# Minibinder variants against NrdI

The target was Protein NrdI from the Terrabacteria group.

Target sequence: MKVVYASRTGNVESIVNRLGVADPIQIETGGEEVHEDYILFTYTDGYGDVPVEVDDFLAANAKNLKGVVVSGDTSYGEAFCGAGSVIAEQYGVPVLYKVENEGSDDDIAQIKKVIA

Starting binder sequence: QRFSPDMTREETLRRLEEGAARARGDEAAKRAFYREVREAARRMLRASGGDPAKLARMKDFQPLRDRALGYRQQ

Backbone model:
């Protein structure tokens, strides 16, 4: 499964690196393209929003999206990982895993199972 | 436009702090300013054309916004 990710502070990048997946695509501008089924890894912007580069990317690449893994901060309560819920509702895909910040080693093991 | 990709980092921060200060104590005003800044970030991202210097300045914008509004990074 192709991995596409967005990262601002390194948390999502750390997760993707620790997964050891081949040739992940990083969203920088939102103009990147993917032509195969993929899972999106994203952070949550502000108070529960989809990052603007991810919004733009998904608008052009929705067809092959199969699920989302989302990072957030539990101090946000109900807004924790809110980007994942917004994407799941808008594109009809599951939130596969919610992770706090860069996640623990146990989180990485669980993510490997859900993206297999 | 309150924010432009041609602004210095210091002028950008000043305008972020001014907007946050005007919204102090008013959650609806804070959310409105937050949304304004998000749309500015989207506009600046689209205008970047993939230029590394413009992308770097756009990426600074999100942490500066959060700092000015007192939001923790998520």

All structures and binding effects here were computed rather than measured, and may be mistaken.

## R to P at position 38, L to F at position 45

With these two mutations, predicted binding got worse. Binder R38 had formed salt bridges with target D45 and D55, while binder L45 lay against target T29, V52 and E53. The variant could not be placed reliably. Proline may have disrupted helix 2, but neither mutation was tested alone.

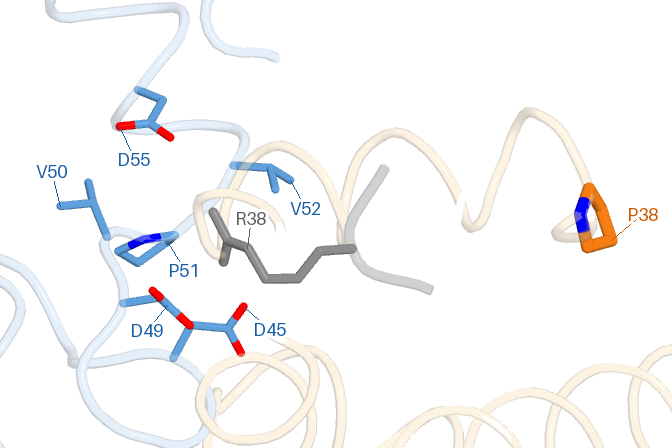
R to P at position 38, overlaid on the parent pose near target D45 and D55, with the old side chain gray, the new one orange and target residues blue. In every panel, a dashed line is a polar contact in that particular model; the discussion ignores those that don't recur across predictions.

## R to V at position 42

Predicted affinity decreased following R to V at position 42. The arginine had rested on target V52 and paired with D55 and D56. No dependable pose emerged, plausibly because a short, neutral valine could not engage those acids.

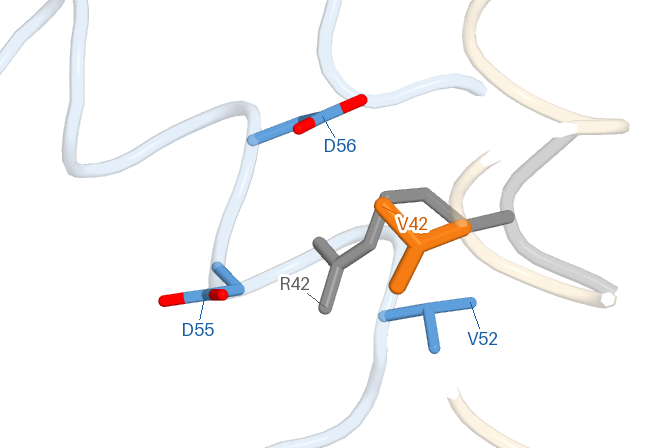
R to V at position 42, with target V52, D55 and D56.

## R to E at position 46, K to D at position 59

The modelled complex bearing both mutations was likely looser than with the parent sequence. Binder R46 had paired with target D56, and binder K59 with target E28. The new binding mode was uncertain, and either charge reversal could have introduced repulsion.

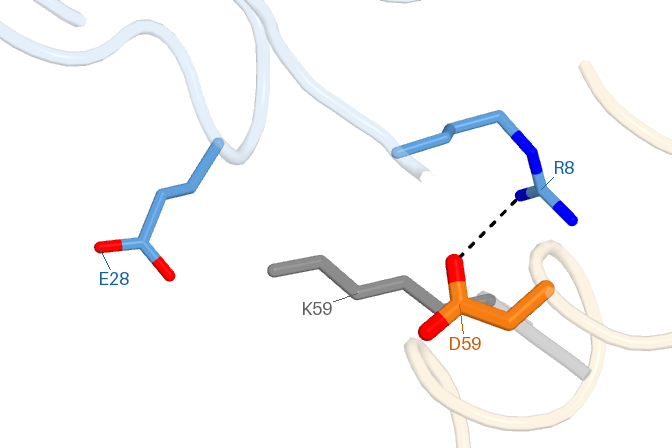
K to D at position 59, with target R8 and E28.

## Q to K at position 74

Changing Q to K at position 74 hardly moved predicted binding. The terminal glutamine had hydrogen-bonded to the target backbone at G46, D73 and C81, whereas lysine only grazed D73 and N101. New packing of binder R31 and Y71 on target Y47 may have compensated. The mutation was not kept.

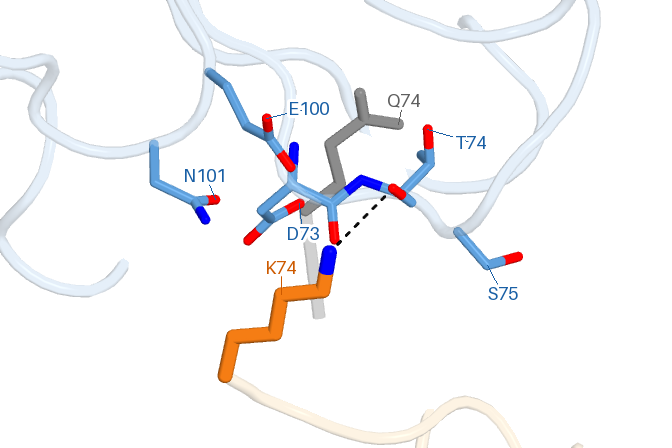
Q to K at position 74, with the parent overlaid on the new pose near target D73 and N101.

## R to G at position 38

The prediction for R to G at position 38 was a loss of binding. Glycine removed the side chain that had reached target D45, D55 and the V50 backbone, and may also have destabilized helix 2. No convincing pose was found.

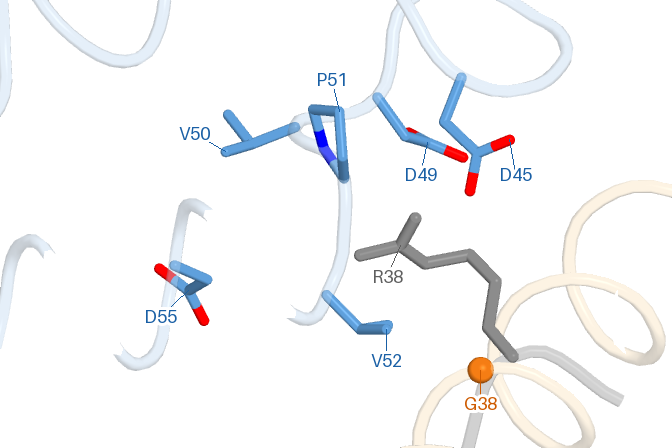
R to G at position 38, with target D45, V50 and D55.

## R to F at position 72

When it came to R to F at position 72, predicted binding stayed about where it was. This loop residue lost its salt bridge to target D73, but its backbone still hydrogen-bonded to target Y76 and now also to the G46 backbone, perhaps an even trade. The parent sequence was retained.

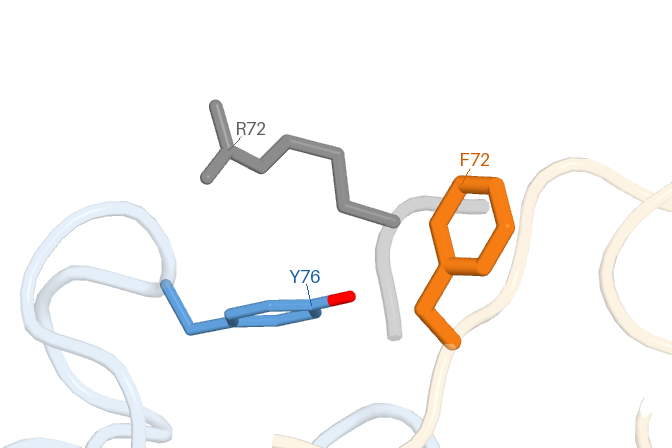
R to F at position 72, with the parent overlaid on the new pose near target Y76.

## R to I at position 38, R to K at position 42

Computed affinity fell sharply following these mutations. Between them, the arginines had engaged target D45, D55 and D56, and without them the binder had no reliable placement. Lysine preserved the charge at position 42, which was apparently not enough.

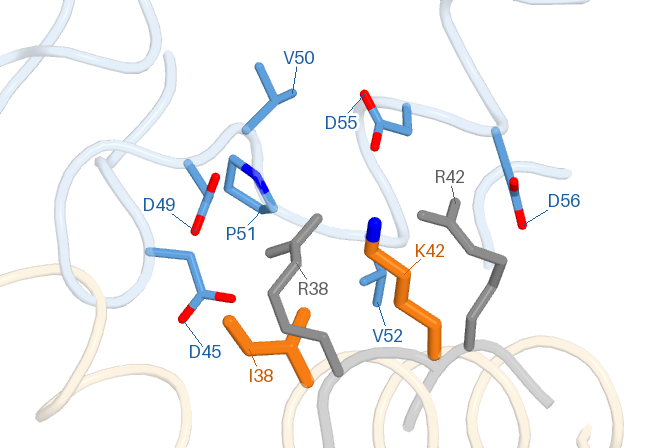
R to I at position 38 and R to K at position 42, overlaid on the parent pose near target D45, D55 and D56.

## K to A at position 59

The complex with K to A at position 59 was predicted to be looser. Alanine could not supply the salt bridge from helix 3 to target E28, and the pose became uncertain. Simply removing this charge therefore seemed costly.

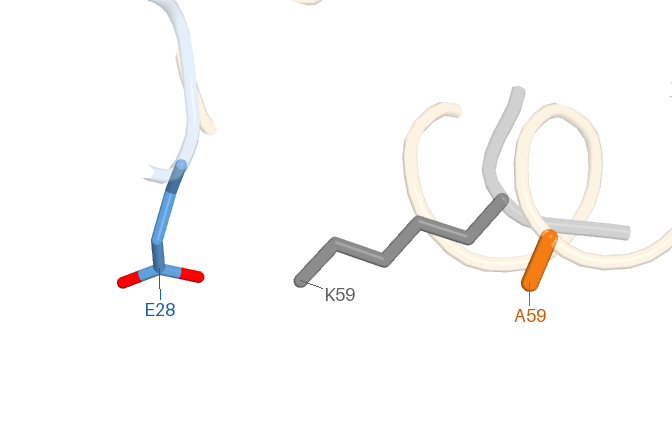
K to A at position 59, with target E28.

## L to E at position 45, K to E at position 59

These mutations together impaired predicted binding. Glutamates replaced both the leucine beside target V52 and E53 and the lysine paired with target E28. Repulsion was plausible at either site, though no trustworthy pose confirmed it.

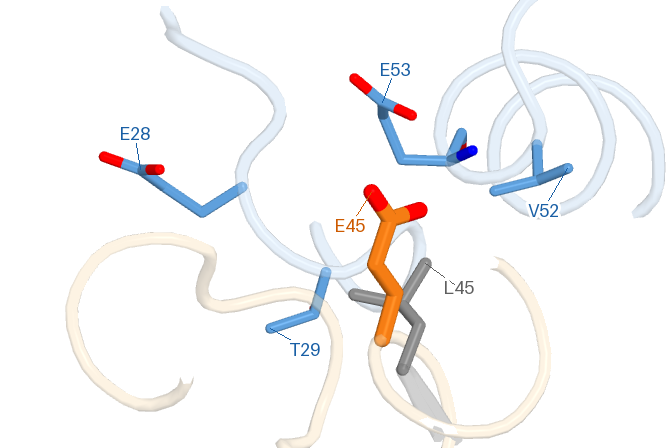
L to E at position 45, overlaid on the parent pose near target E28, T29, V52 and E53.

## L to Y at position 45

The computed result for L to Y at position 45 was a loss of binding. Leucine had fitted against target T29, V52 and E53, while the tyrosine variant had no well-defined pose. The ring may have been too bulky for that patch.

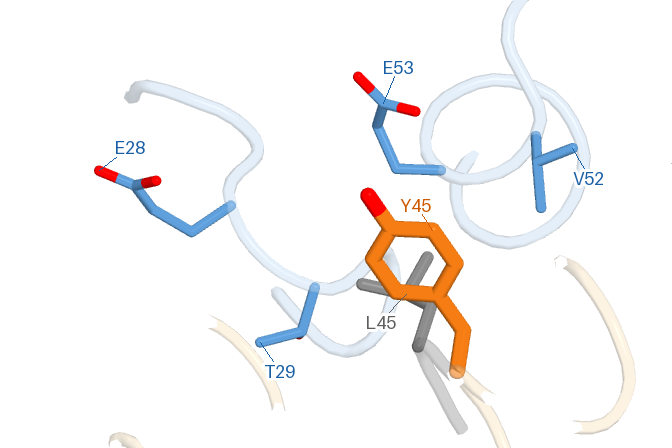
L to Y at position 45, with target T29, V52 and E53.

## Y to L at position 71

With Y to L at position 71, predicted binding got far better. The loop tyrosine had only brushed target Y76, whereas leucine packed against target Y47. Binder R31 and Y34 also closed onto Y47, and binder Q62 gained a hydrogen bond to target D45, although binder Q74 lost its bond to target G46. The smaller side chain probably let the binder gather around the Y47 ring. This variant became the parent sequence.

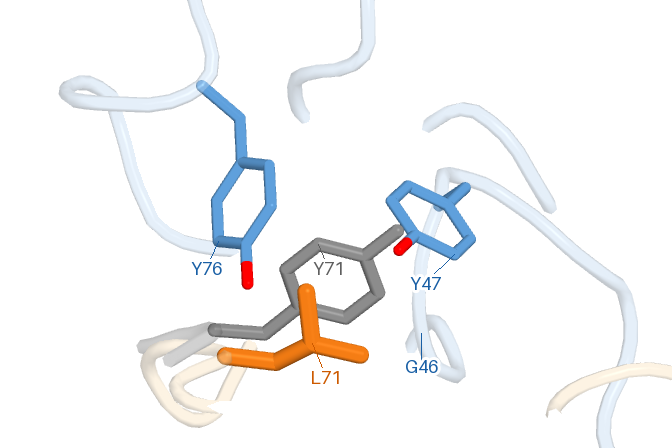
Y to L at position 71, with target G46, Y47 and Y76.

## R to K at position 65

Relative to the new parent sequence, predicted affinity decreased following R to K at position 65. Lysine kept the salt bridge from helix 3 to target D45 but sat near the positive target R8. Binder Q62 also lost hydrogen bonds to target Y43 and D45. These costs apparently outweighed a new bond from binder Y34 to target D45.

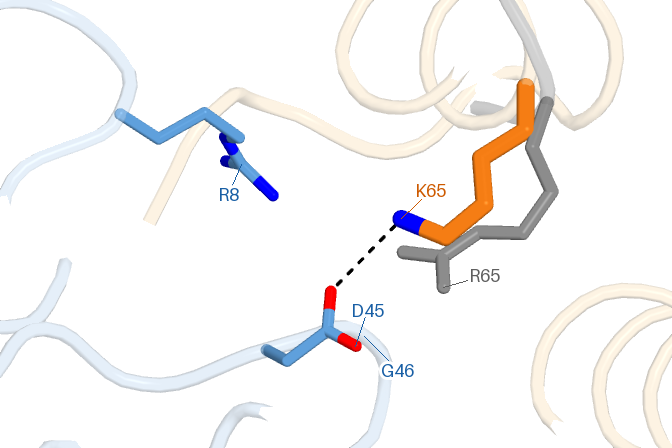
R to K at position 65, with target R8, D45 and G46.

## R to A at position 65

The modelled complex bearing R to A at position 65 was likely tighter. Alanine gave up the bridge to target D45 and made no lasting contact. Binder Y34 shifted from target D49 to D45, while binder R38 traded its bridge to target D55 for one to D49. Removing a long, positive side chain near target R8 may have helped its neighbors settle. The mutation was carried forward.

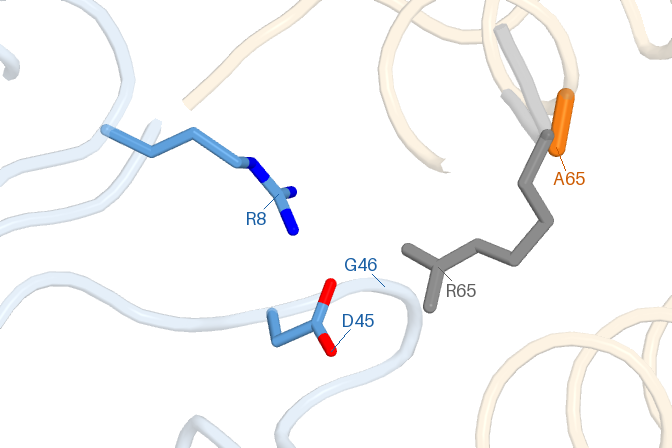
R to A at position 65, with target R8, D45 and G46.

## Y to N at position 34, L to Q at 45, K to H at 59, Q to L at 74

The prediction for these four mutations was a large loss of binding. Binder Y34 had covered target D45, G46 and Y47, and the other positions had reached target V52, E28 and D73, respectively. No credible pose remained, and no single mutation could be blamed.

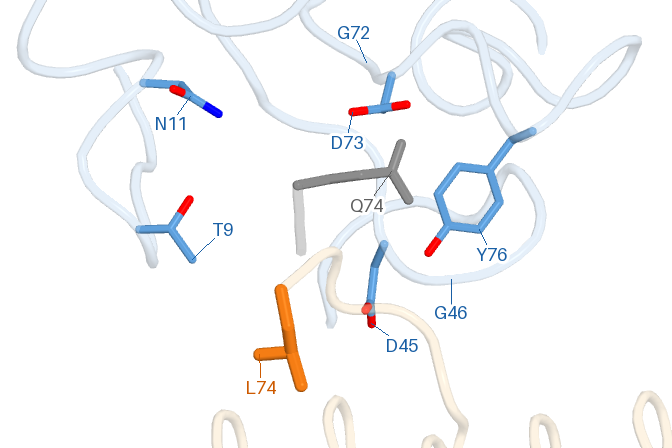
Q to L at position 74, overlaid on the parent pose near target T9, G46, D73 and Y76.

## G to R at position 50, P to D at position 63

When it came to this pair, predicted binding got better. In the binder's loop, G50 had scarcely reached target T29, whereas arginine packed against it and hydrogen-bonded to the target G31 backbone. In helix 3, aspartate turned proline's packing on target R8 into a salt bridge. Either gain could have offset the lost bridge from binder K59 to target E28 and the lost hydrogen bonds of binder Q62. Both mutations were kept.

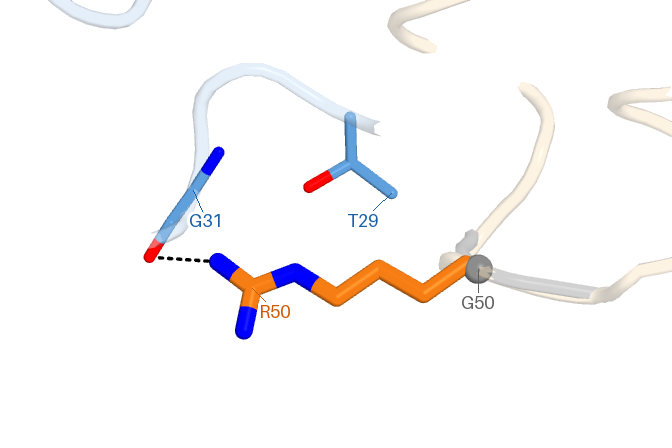
G to R at position 50, with target T29 and G31.

## E to D at position 27, R to M at 31, R to E at 50, L to I at 71

Predicted affinity increased following these four mutations. Binder M31 and I71 packed against target Y47 like their predecessors, possibly giving it more hydrophobic surroundings. Binder Y34 left target D45 to hydrogen-bond with D49 and the Y47 backbone. However, binder D27 lost a marginal contact with target Y47, and binder E50 only skimmed target T29, so the contacts did not fully explain the gain. All four entered the parent sequence.

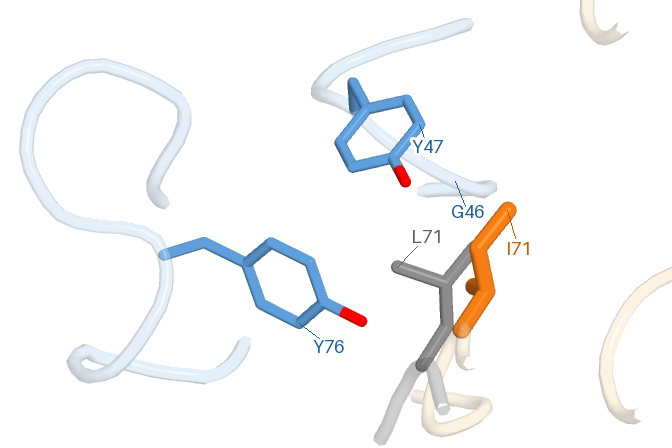
L to I at position 71, with target G46, Y47 and Y76.

## L to D at position 45

The complex with L to D at position 45 was predicted to be far looser. Aspartate still touched target V52 but lost T29 and E53 and approached the like-charged D56. Binder Y34 and R38 also lost their packing on target D49, suggesting a disturbance along helix 2.

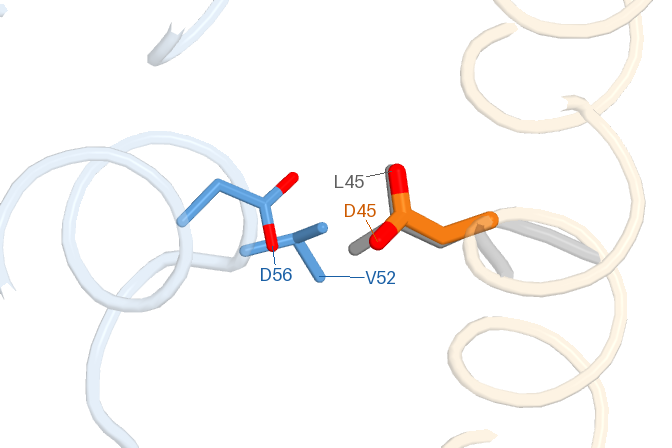
L to D at position 45, with the parent overlaid on the new pose near target V52 and D56.

## Q to V at position 74

Changing Q to V at position 74 left predicted binding about the same. Valine kept the backbone bond to target T9 but lacked glutamine's side-chain hydrogen bonds. Its packing against target Y43, S71 and G72 perhaps made up the difference. Glutamine was retained.

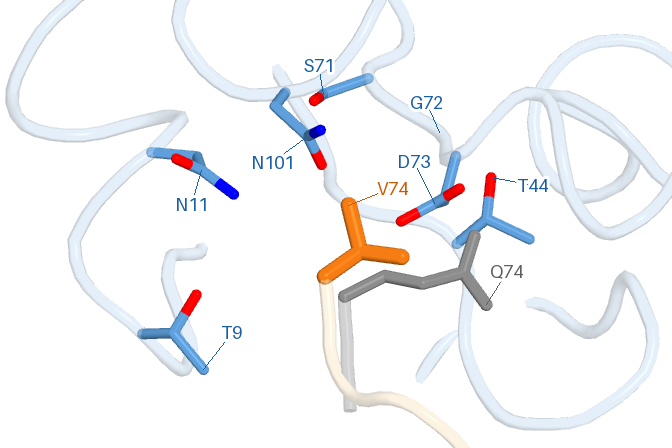
Q to V at position 74, with target T9, S71 and G72.

## Y to L at position 34, R to M at 38, L to Y at 45, Q to F at 74

The computed result for this combination was a large loss of binding. It removed the polar groups that binder Y34, R38 and Q74 had offered to target D49, D45 and D73, and repeated the unfavorable tyrosine at position 45. The pose was unresolved, and the individual effects could not be separated.

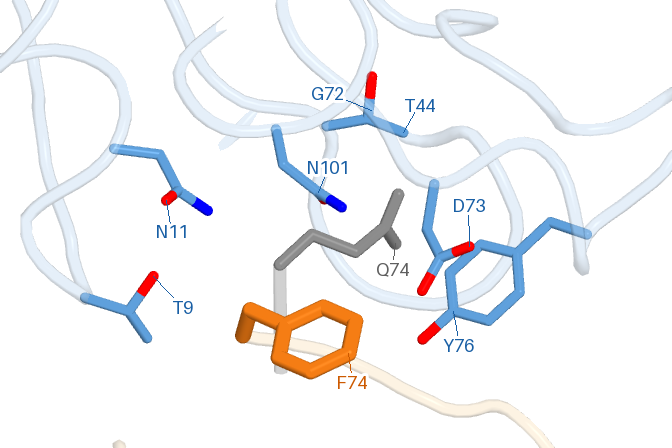
Q to F at position 74, with target T9, T44, D73 and Y76.

## The final sequence and the target's preferences

The best design, predicted to bind far better than the start, carried D27, M31, E50, D63, A65 and I71.

Final sequence: QRFSPDMTREETLRRLEEGAARARGDDAAKMAFYREVREAARRMLRASGEDPAKLARMKDFQDLADRALGIRQQ

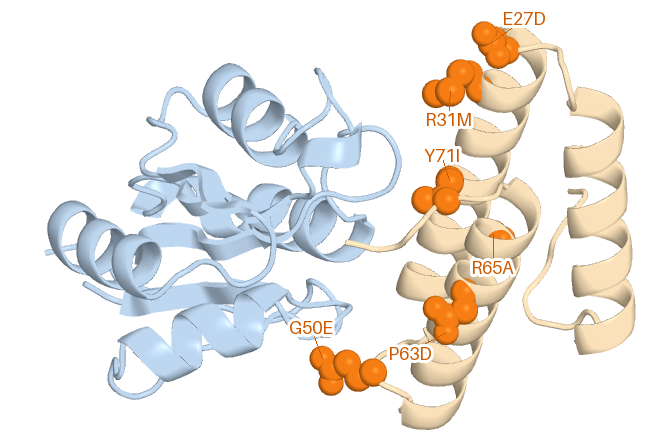
The final complex, with the target pale blue, the binder pale orange and side chains that differ from the start as orange spheres.

The predictions favored a positive face on helix 2, with binder R38 and R42, and less certainly R46, meeting target D45, D55 and D56. Beside them, leucine suited position 45. Around target Y47, they favored an aliphatic residue at binder position 71, accompanied by M31 and Y34. On helix 3, they favored lysine at 59 near target E28, a small neutral residue at 65 and possibly an acid at 63 facing target R8. Binder positions 72 and 74 tolerated the single mutations tried, despite their contacts.

The predictions argued against removing the positive charge at binder positions 38, 42 or 59, placing an acid or an aromatic ring at 45, or keeping a long, positive side chain at 65.